Mutating a nanobody against S-adenosylmethionine decarboxylase

The target is a bacterial S-adenosylmethionine decarboxylase proenzyme.

Target sequence: MGSTETYGDHFLVDLHGCDASVIGSVEPTQEALLAAAKRCGSTIIKYFFHQFSPTGVSGVILIAESHFSVHTWPENNFVAVDIYTSGEVMKPDIAIAFLQDAFNAQRVEVFRVTRGQIEAGAVQDDE

Starting nanobody, numbered sequentially along the chain: QVQLVESGGGLVQAGGSLRLSCAASGYTSSDYAMGWFRQAPGKEREGVAAMSWGGGLTLYADSVKGRFTISRDKGKNTVYLQMDSLKPEDTATYYCAAGRSFSLSLPYDHWGQGTQVTVSS

Computed backbone of the complex, before any changes:
């Protein structure tokens, strides 16, 4: 019983009880996301982060393996991160652990969603 | 098919310790996050501790932080809950769970039958 090939996994990360002063400002948020991406073994291609007024951040990191994204709600001490990876080289839980520490999150929830299923040739002869 | 079998429950005096074990089969641990949940009579089931599929992240309920430790046997498909400094409030049926999601609050895909822990004062 071999594993089924897929187009990778999407990790939808909810971080609760985060430090509003950190997640409200683009500079510390960008620094944390870029560091998390490097620590988990991804290859960063490009990135863009936007500072909202009066507070809050949205950002994306294009990686060779797919992407990271972030959106923060400092007023609710909440951060949503997604990590899409198509390879085994990346270790997303290392990135998530780093972000939990960087944002001082009190609670973390992660939804792992498999993206697509790659058919491995013809269907076996089962009835 | 994923099967989870808990063991290690029992009766213990307050201040004592127990170690729960969850033997898992039918999958590799790298595909699943593992969690321990508990339910006392008349109460909602609550998350106690969880470990990510890669083992790099753990979560604990505030009520058990510093007293309980989730761990994994690297040579086996076994997850443990070390419970120290037990209190009567820890009395509950403890369930092992496995899922693709990682949280203390979300439903997991697979559950064990539960093991009873009773802490007497």
């Amino acid at each position: 019983m071999g594993s089924t090939e897929t187009y990778g996994d999407h990790f939808l990360v909810d971080l609760h009880g985060c430090d509003a002063s950190v997640i409200g400002s683009v500079e510390p948020t960008q620094e944390a996301l870029l560091a998390a991406a490097k620590r988990c073994g991804s290859t960063i291609i490009k990135y863009f982060f936007h500072q909202f007024s009066p507070t809050g951040v949205s950002g994306v990191i294009l990686i060779a393996e797919s992407h990271f994204s972030v959106h923060t709600w400092p007023e609710n001490n909440f951060v949503a991160v997604d990590i899409y990876t198509s390879g085994e080289v990346m270790k997303p839980d290392i990135a998530i652990a780093f972000l939990q520490d960087a944002f001082n999150a009190q609670r973390v929830e992660v939804f792992r969603v498999t993206r697509g299923q790659i058919e491995a040739g013809a269907v076996q002869d089962d009835e | 098919q994923v099967q989870l079998v808990e063991s290690g429950g029992g009766l213990v005096q307050a201040g004592g310790s127990l170690r729960l074990s969850c033997a898992a089969s039918g999958y590799t641990s790298s595909d699943y996050a593992m969690g321990w949940f508990r339910q006392a009579p008349g109460k909602e089931r609550e998350g106690v501790a969880a470990m990510s599929w890669g083992g790099g992240l753990t979560l604990y309920a505030d009520s058990v932080k510093g007293r309980f430790t989730i761990s994994r046997d690297k040579g086996k498909n076994t997850v443990y809950l070390q419970m120290d400094s037990l209190k009567p409030e820890d009395t509950a049926t403890y369930y092992c769970a496995a899922g693709r999601s990682f949280s203390l609050s979300l439903p997991y895909d697979h559950w064990g039958q539960g093991t009873q822990v009773t802490v007497s004062s």

Every structure and outcome here is a computed prediction, and no binding has been measured.

Problem 1. Binder Ser29, in CDR1, has no lasting contact with the target. What is the expected binding outcome of S29F?

Solution. Probably unchanged binding. Phe29 finds no steady partner either, which likely explains why the ring adds nothing. The starting design remains the current lead.

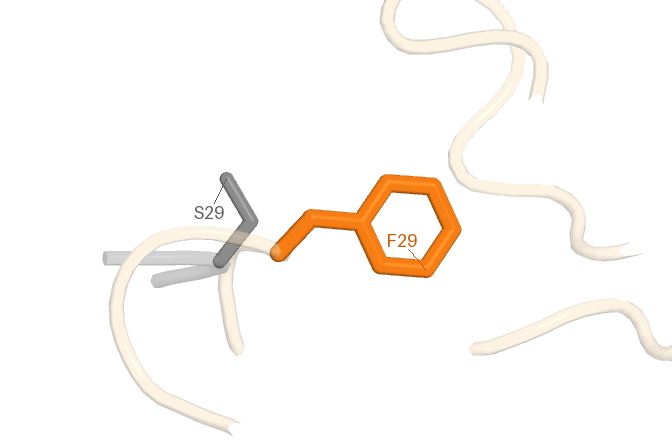
S29F, with the old side chain gray and the new one orange; target residues, blue in close-ups, are too distant to appear here. Dashes in these pictures mark polar contacts in a single prediction; the text follows the consensus of the predictions, so the two can differ.

Problem 2. In CDR2, the backbone of Gly56 hydrogen-bonds to target Asp93. Which bin fits G56P: stronger binder, weaker binder, or no change?

Solution. No change is predicted, and the mutation is dropped. Pro56, which has no backbone NH, rests against Asp93 without the bond. The pose shifts: CDR1 gains contacts with target Phe11 and Arg112 while binder Trp53 and Gly54 lose theirs, so gains and losses may cancel.

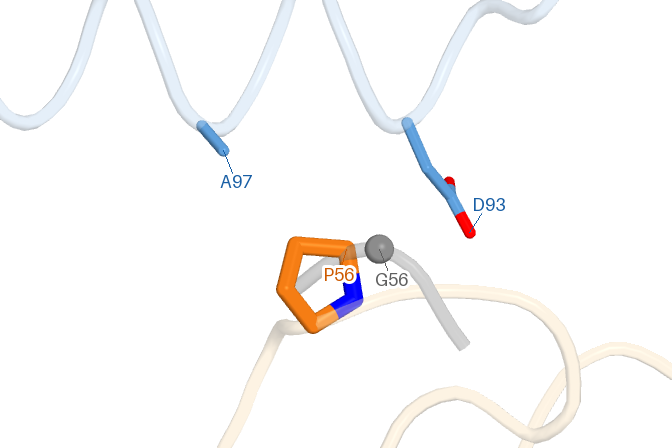
G56P beside target Asp93 and Ala97.

Problem 3. Phe102, in CDR3, lies against target Val110, and their backbones share a hydrogen bond. Would F102S make the binder better?

Solution. Probably not; it looks far worse and is discarded. The mutant cannot be placed reliably on the target. Serine could make the same backbone bond, so the likely loss is the ring's nonpolar packing.

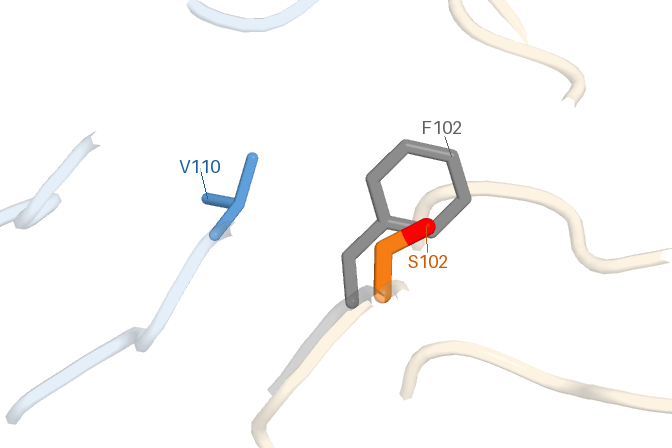
F102S beside target Val110.

Problem 4. In CDR2, Ser52 hydrogen-bonds to target Asp93, and Trp53 sits against target Phe11 and Val110. Is S52N+W53F likely to be harmful to binding?

Solution. Yes, likely very harmful, and the current lead stays. No dependable pose emerges. A longer polar group could miss Asp93, or a smaller ring could cover too little surface, but this pair does not separate the two effects.

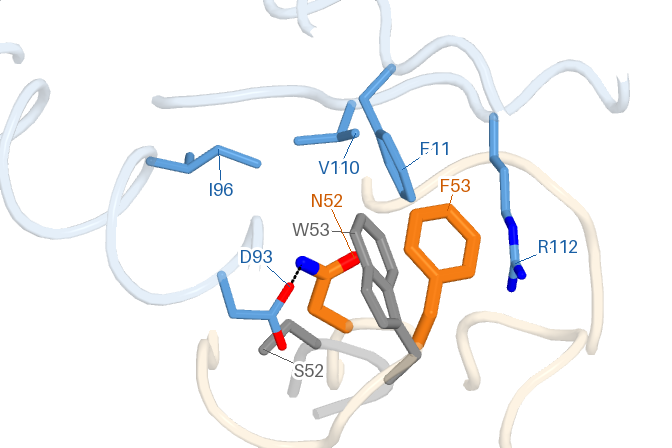
S52N+W53F with target Phe11, Asp93, Val110 and Arg112.

Problem 5. Ser103, in CDR3, touches target Glu109. What is the expected binding outcome of S103R?

Solution. Probably improved binding, and this mutant becomes the current lead. Arg103 lies along target Glu109 and Phe111. Binder Ser101 gains a hydrogen bond to the backbone of target Arg112, and binder Leu59 moves from target Val108 to Arg107 and Glu109, although binder Gly54 and Ser105 lose hydrogen bonds. Arg103 forms no salt bridge, so broader packing and the new Ser101 bond are plausible reasons.

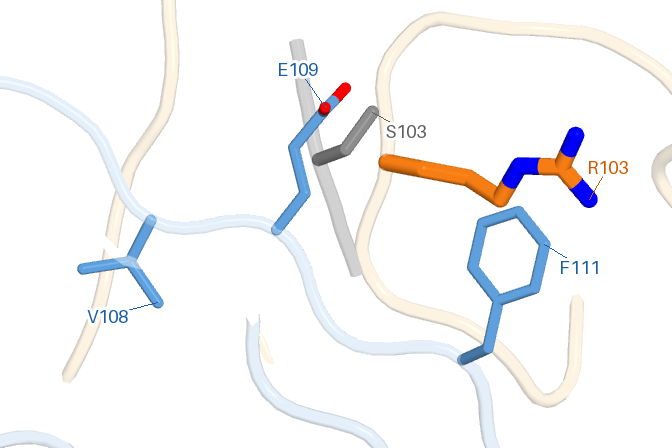
S103R with target Val108, Glu109 and Phe111.

Problem 6. Besides its bond to the target backbone, CDR3 Ser101 touches target Phe111. Does S101I sort as a stronger binder, a weaker binder, or no change?

Solution. A much weaker binder is predicted, so serine stays. Ile101 still touches Phe111 but has no hydroxyl for target Arg112. That bond seems important, since even a new salt bridge from binder Arg103 to target Glu109 fails to compensate. Binder Leu59 also loses its packing.

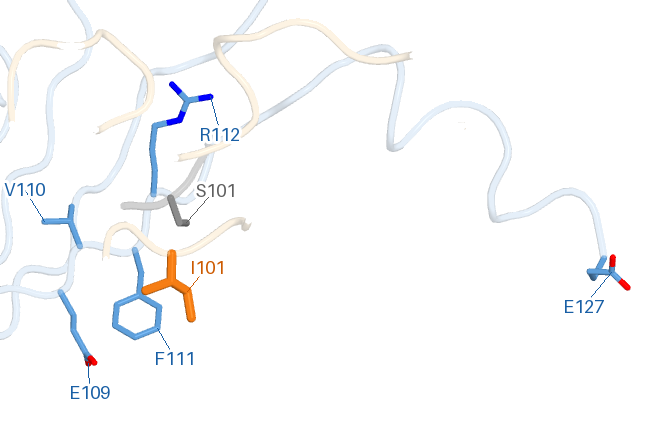
S101I with target Val110, Phe111 and Arg112.

Problem 7. Leu57, in CDR2, rests on Ile96 and Ala97 of a target helix. Would L57E make the binder better?

Solution. Probably not; it looks much worse, and leucine is kept. The prediction settles on no trustworthy complex. Pressing a carboxylate onto this nonpolar patch presumably strips it of water with nothing in return.

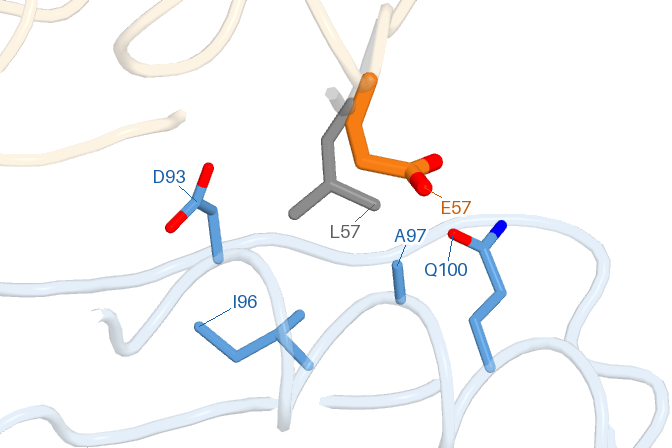
L57E with target Asp93, Ile96 and Ala97.

Problem 8. The hydroxyl of CDR2 Ser52 bonds to target Asp93. Is S52I likely to be harmful to binding?

Solution. Yes, likely very harmful, and the mutant is set aside. Its placement on the target is uncertain. Isoleucine removes the hydroxyl and adds bulk. Together with the earlier pair containing S52N, this suggests a need for a small hydrogen-bond donor.

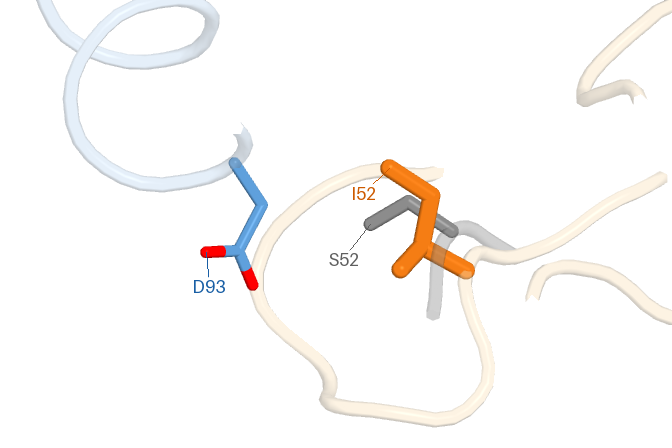
S52I beside target Asp93.

Problem 9. CDR2 Leu59 contacts target Arg107 and Glu109, while CDR3 Phe102 holds target Val110 by packing and a backbone bond. What is the expected binding outcome of L59F+F102Y?

Solution. Probably greatly diminished binding, so neither mutation is kept. Both side chains grow and may crowd the target strand, but there is no reliable pose to show this, and neither can be blamed alone.

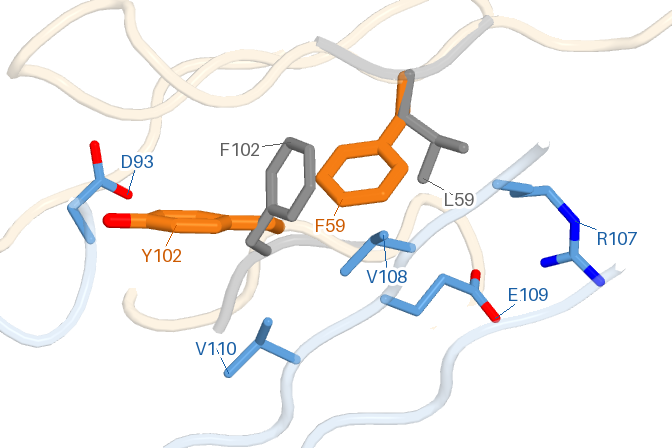
L59F+F102Y laid onto the earlier design's pose, with target Arg107, Glu109 and Val110.

Problem 10. Leu104, in CDR3, only grazes target Glu109. Where does L104V belong: stronger binder, weaker binder, or no change?

Solution. It is predicted to be a far weaker binder, and the current lead stands. Val104 grazes Glu109 too, so the contacts do not explain the drop.

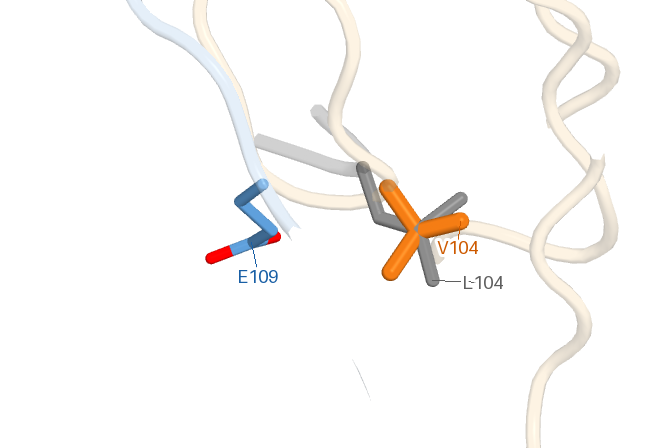
L104V beside target Glu109.

Problem 11. In CDR3, Arg100 forms a salt bridge with target Asp9, hydrogen-bonds to target Thr114 and lies against the like-charged target Arg112. Binder Arg103 contacts target Glu109 and Phe111. Would R100Q+R103T make the binder better?

Solution. Probably, yes, and both mutations enter the current lead. Binder Gln100 gives up the salt bridge but keeps the Thr114 bond and Arg112 packing without the charge repulsion. Thr103 keeps both neighbors and adds a hydrogen bond to Glu109. Binder Ser105 regains its bond to Glu109 and binder Leu106 gains packing against Phe111, while binder Leu59 leaves Glu109. Less repulsion and more hydrogen bonding may both help, but their shares are unknown.

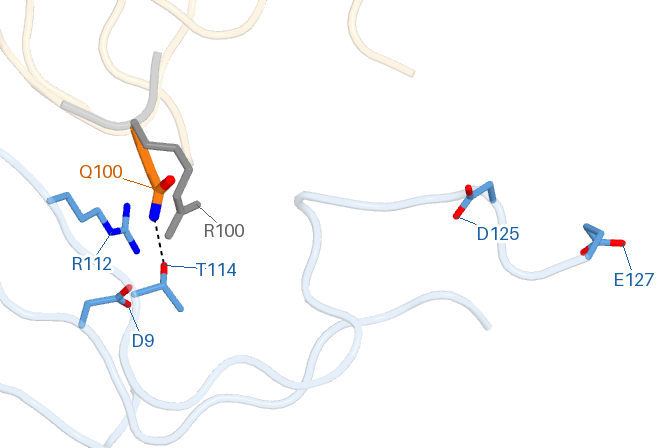
R100Q with target Asp9, Arg112 and Thr114.

Problem 12. CDR2 Leu59 leans on target Arg107, and the backbone of CDR3 Leu104 now hydrogen-bonds to target Glu109. Is L59G+L104H likely to be harmful to binding?

Solution. Yes, likely very harmful, and the pair is dropped. Neither new residue stays in contact with the target, and binder Gln100 and Thr103 lose packing against target Arg112 and Phe111, respectively. One or both leucines may help seat the loops.

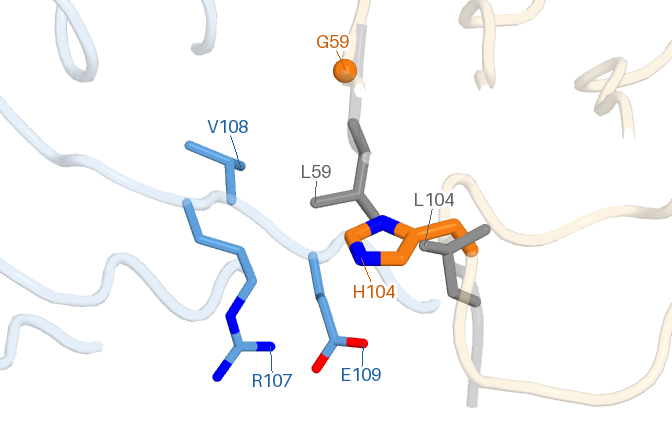
L59G+L104H with target Arg107, Val108 and Glu109.

Problem 13. CDR3 Phe102 still has its packing and backbone bond with target Val110. What is the expected binding outcome of F102Y alone?

Solution. Probably diminished binding, so phenylalanine stays. Tyr102 keeps both interactions and also touches target Glu109, leaving no lost contact to blame. The added hydroxyl may be poorly suited to a nonpolar spot.

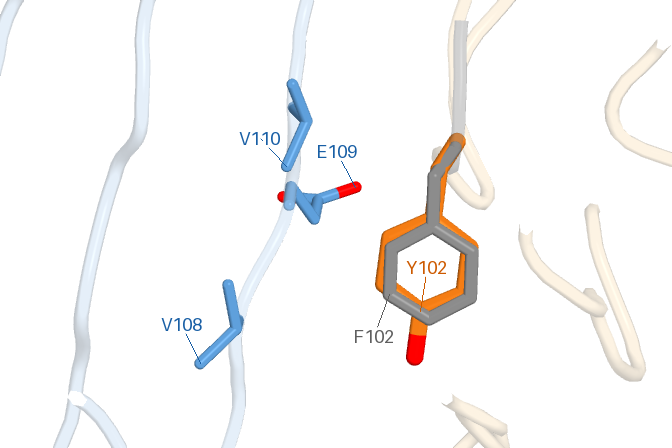
F102Y with target Val108, Glu109 and Val110.

Problem 14. Ser105, in CDR3, hydrogen-bonds to target Glu109. Which bin fits S105Y: stronger binder, weaker binder, or no change?

Solution. A weaker binder is predicted, and the mutation is not kept. Tyr105 lies against Glu109 without the bond. A ring is probably a poorer partner for a carboxylate than a well-placed hydroxyl.

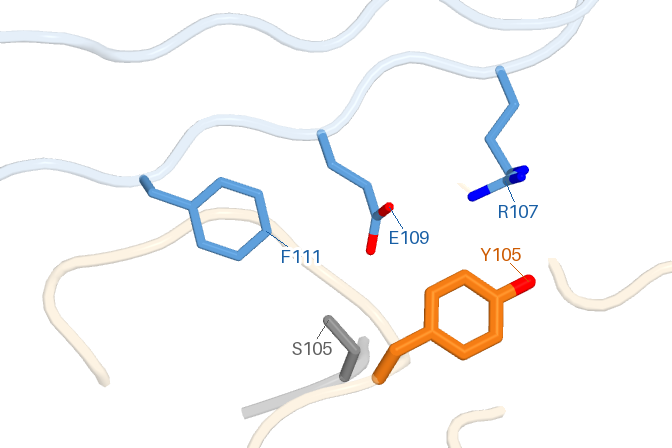
S105Y with target Arg107, Glu109 and Phe111.

Problem 15. In CDR2, Gly54 now just brushes target Asp93, and Leu57 covers target Ile96 and Ala97. Would G54R+L57V make the binder better?

Solution. Probably not; it looks far worse, and the current lead holds. Arg54 touches target Lys91 and Asp93, with a backbone bond to the latter. Val57 keeps both helix contacts, while binder Thr103 loses packing against target Glu109. Positive charge near Lys91, lost glycine flexibility or valine's shorter reach could each contribute, but the contacts do not settle which.

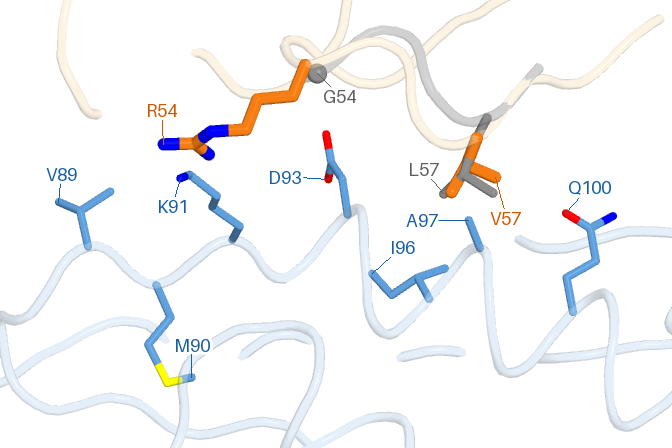
G54R+L57V with target Lys91, Asp93, Ile96 and Ala97.

Problem 16. Leu106, in CDR3, sits against target Phe111. Is L106V likely to be harmful to binding?

Solution. No, likely neutral, and the current lead keeps its leucine. Val106 reaches the same ring, so a smaller nonpolar side chain appears sufficient.

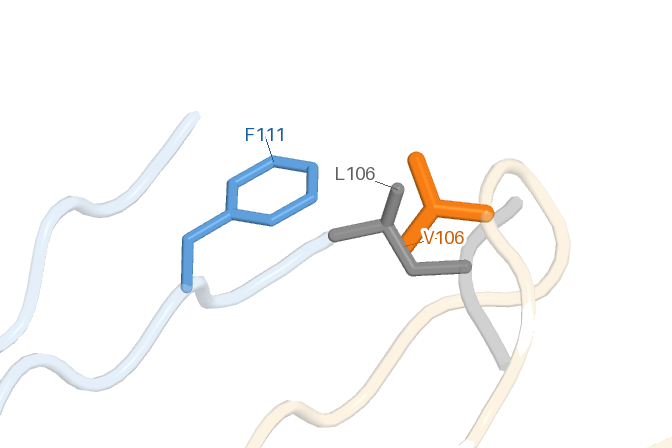
L106V beside target Phe111.

Problem 17. In the current lead, CDR2 Gly56 makes only glancing contact with target Asp93 and Ala97. What is the expected binding outcome of G56L?

Solution. Probably improved binding, and the mutation is kept. Leu56 nestles against target Asp93 and Ile94, and its backbone hydrogen-bonds to Asp93. Unlike the earlier proline, leucine adds packing while retaining a backbone NH, which may explain the gain.

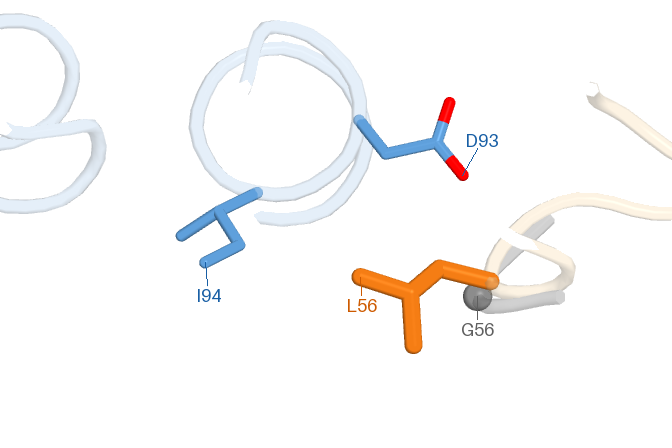
G56L beside target Asp93 and Ile94.

The best design overall carries G56L+R100Q+S103T relative to the start. It is predicted to be a far better binder than the starting nanobody, and its interface is modelled with confidence.

Final sequence: QVQLVESGGGLVQAGGSLRLSCAASGYTSSDYAMGWFRQAPGKEREGVAAMSWGGLLTLYADSVKGRFTISRDKGKNTVYLQMDSLKPEDTATYYCAAGQSFTLSLPYDHWGQGTQVTVSS

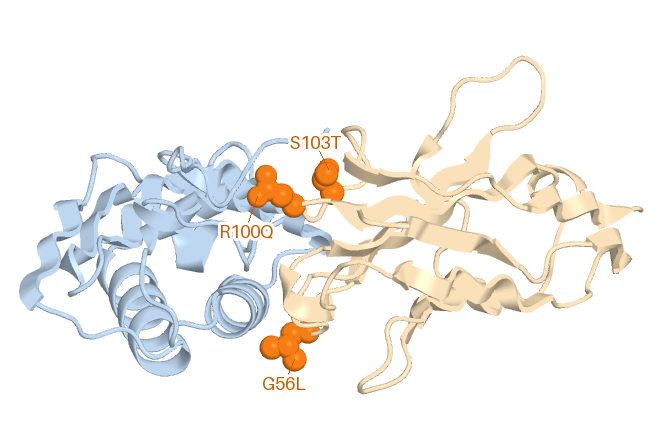
The final complex, with the target pale blue, the binder pale orange and side chains that differ from the start as orange spheres.

The predictions favor a binder that grips a target helix with CDR2 and a target strand with CDR3. At the helix, target Asp93 is met by the small hydroxyl of binder Ser52 and the backbone of binder positions 54 to 56. Leucines at binder positions 56 and 57 cover the nonpolar target Ile94, Ile96 and Ala97. Binder Trp53 lies against target Phe11, Val110 and Arg112, and binder Leu59 against target Arg107, although neither is tested alone.

Along the strand, they favor phenylalanine at binder position 102, paired with target Val110. Around it go small hydroxyl side chains: binder Ser101 for the backbone of target Arg112, and binder Thr103 and Ser105 for target Glu109. Neutral glutamine at binder position 100 is favored beside target Arg112, at least in combination with Thr103. Binder position 104 prefers leucine for unclear reasons, while 106 accepts leucine or valine.

On the binder, the predictions argue against a negative charge at 57, bulky replacements for the serines at 52, 101 and 105, and either removing the ring at 102 or adding a hydroxyl to it.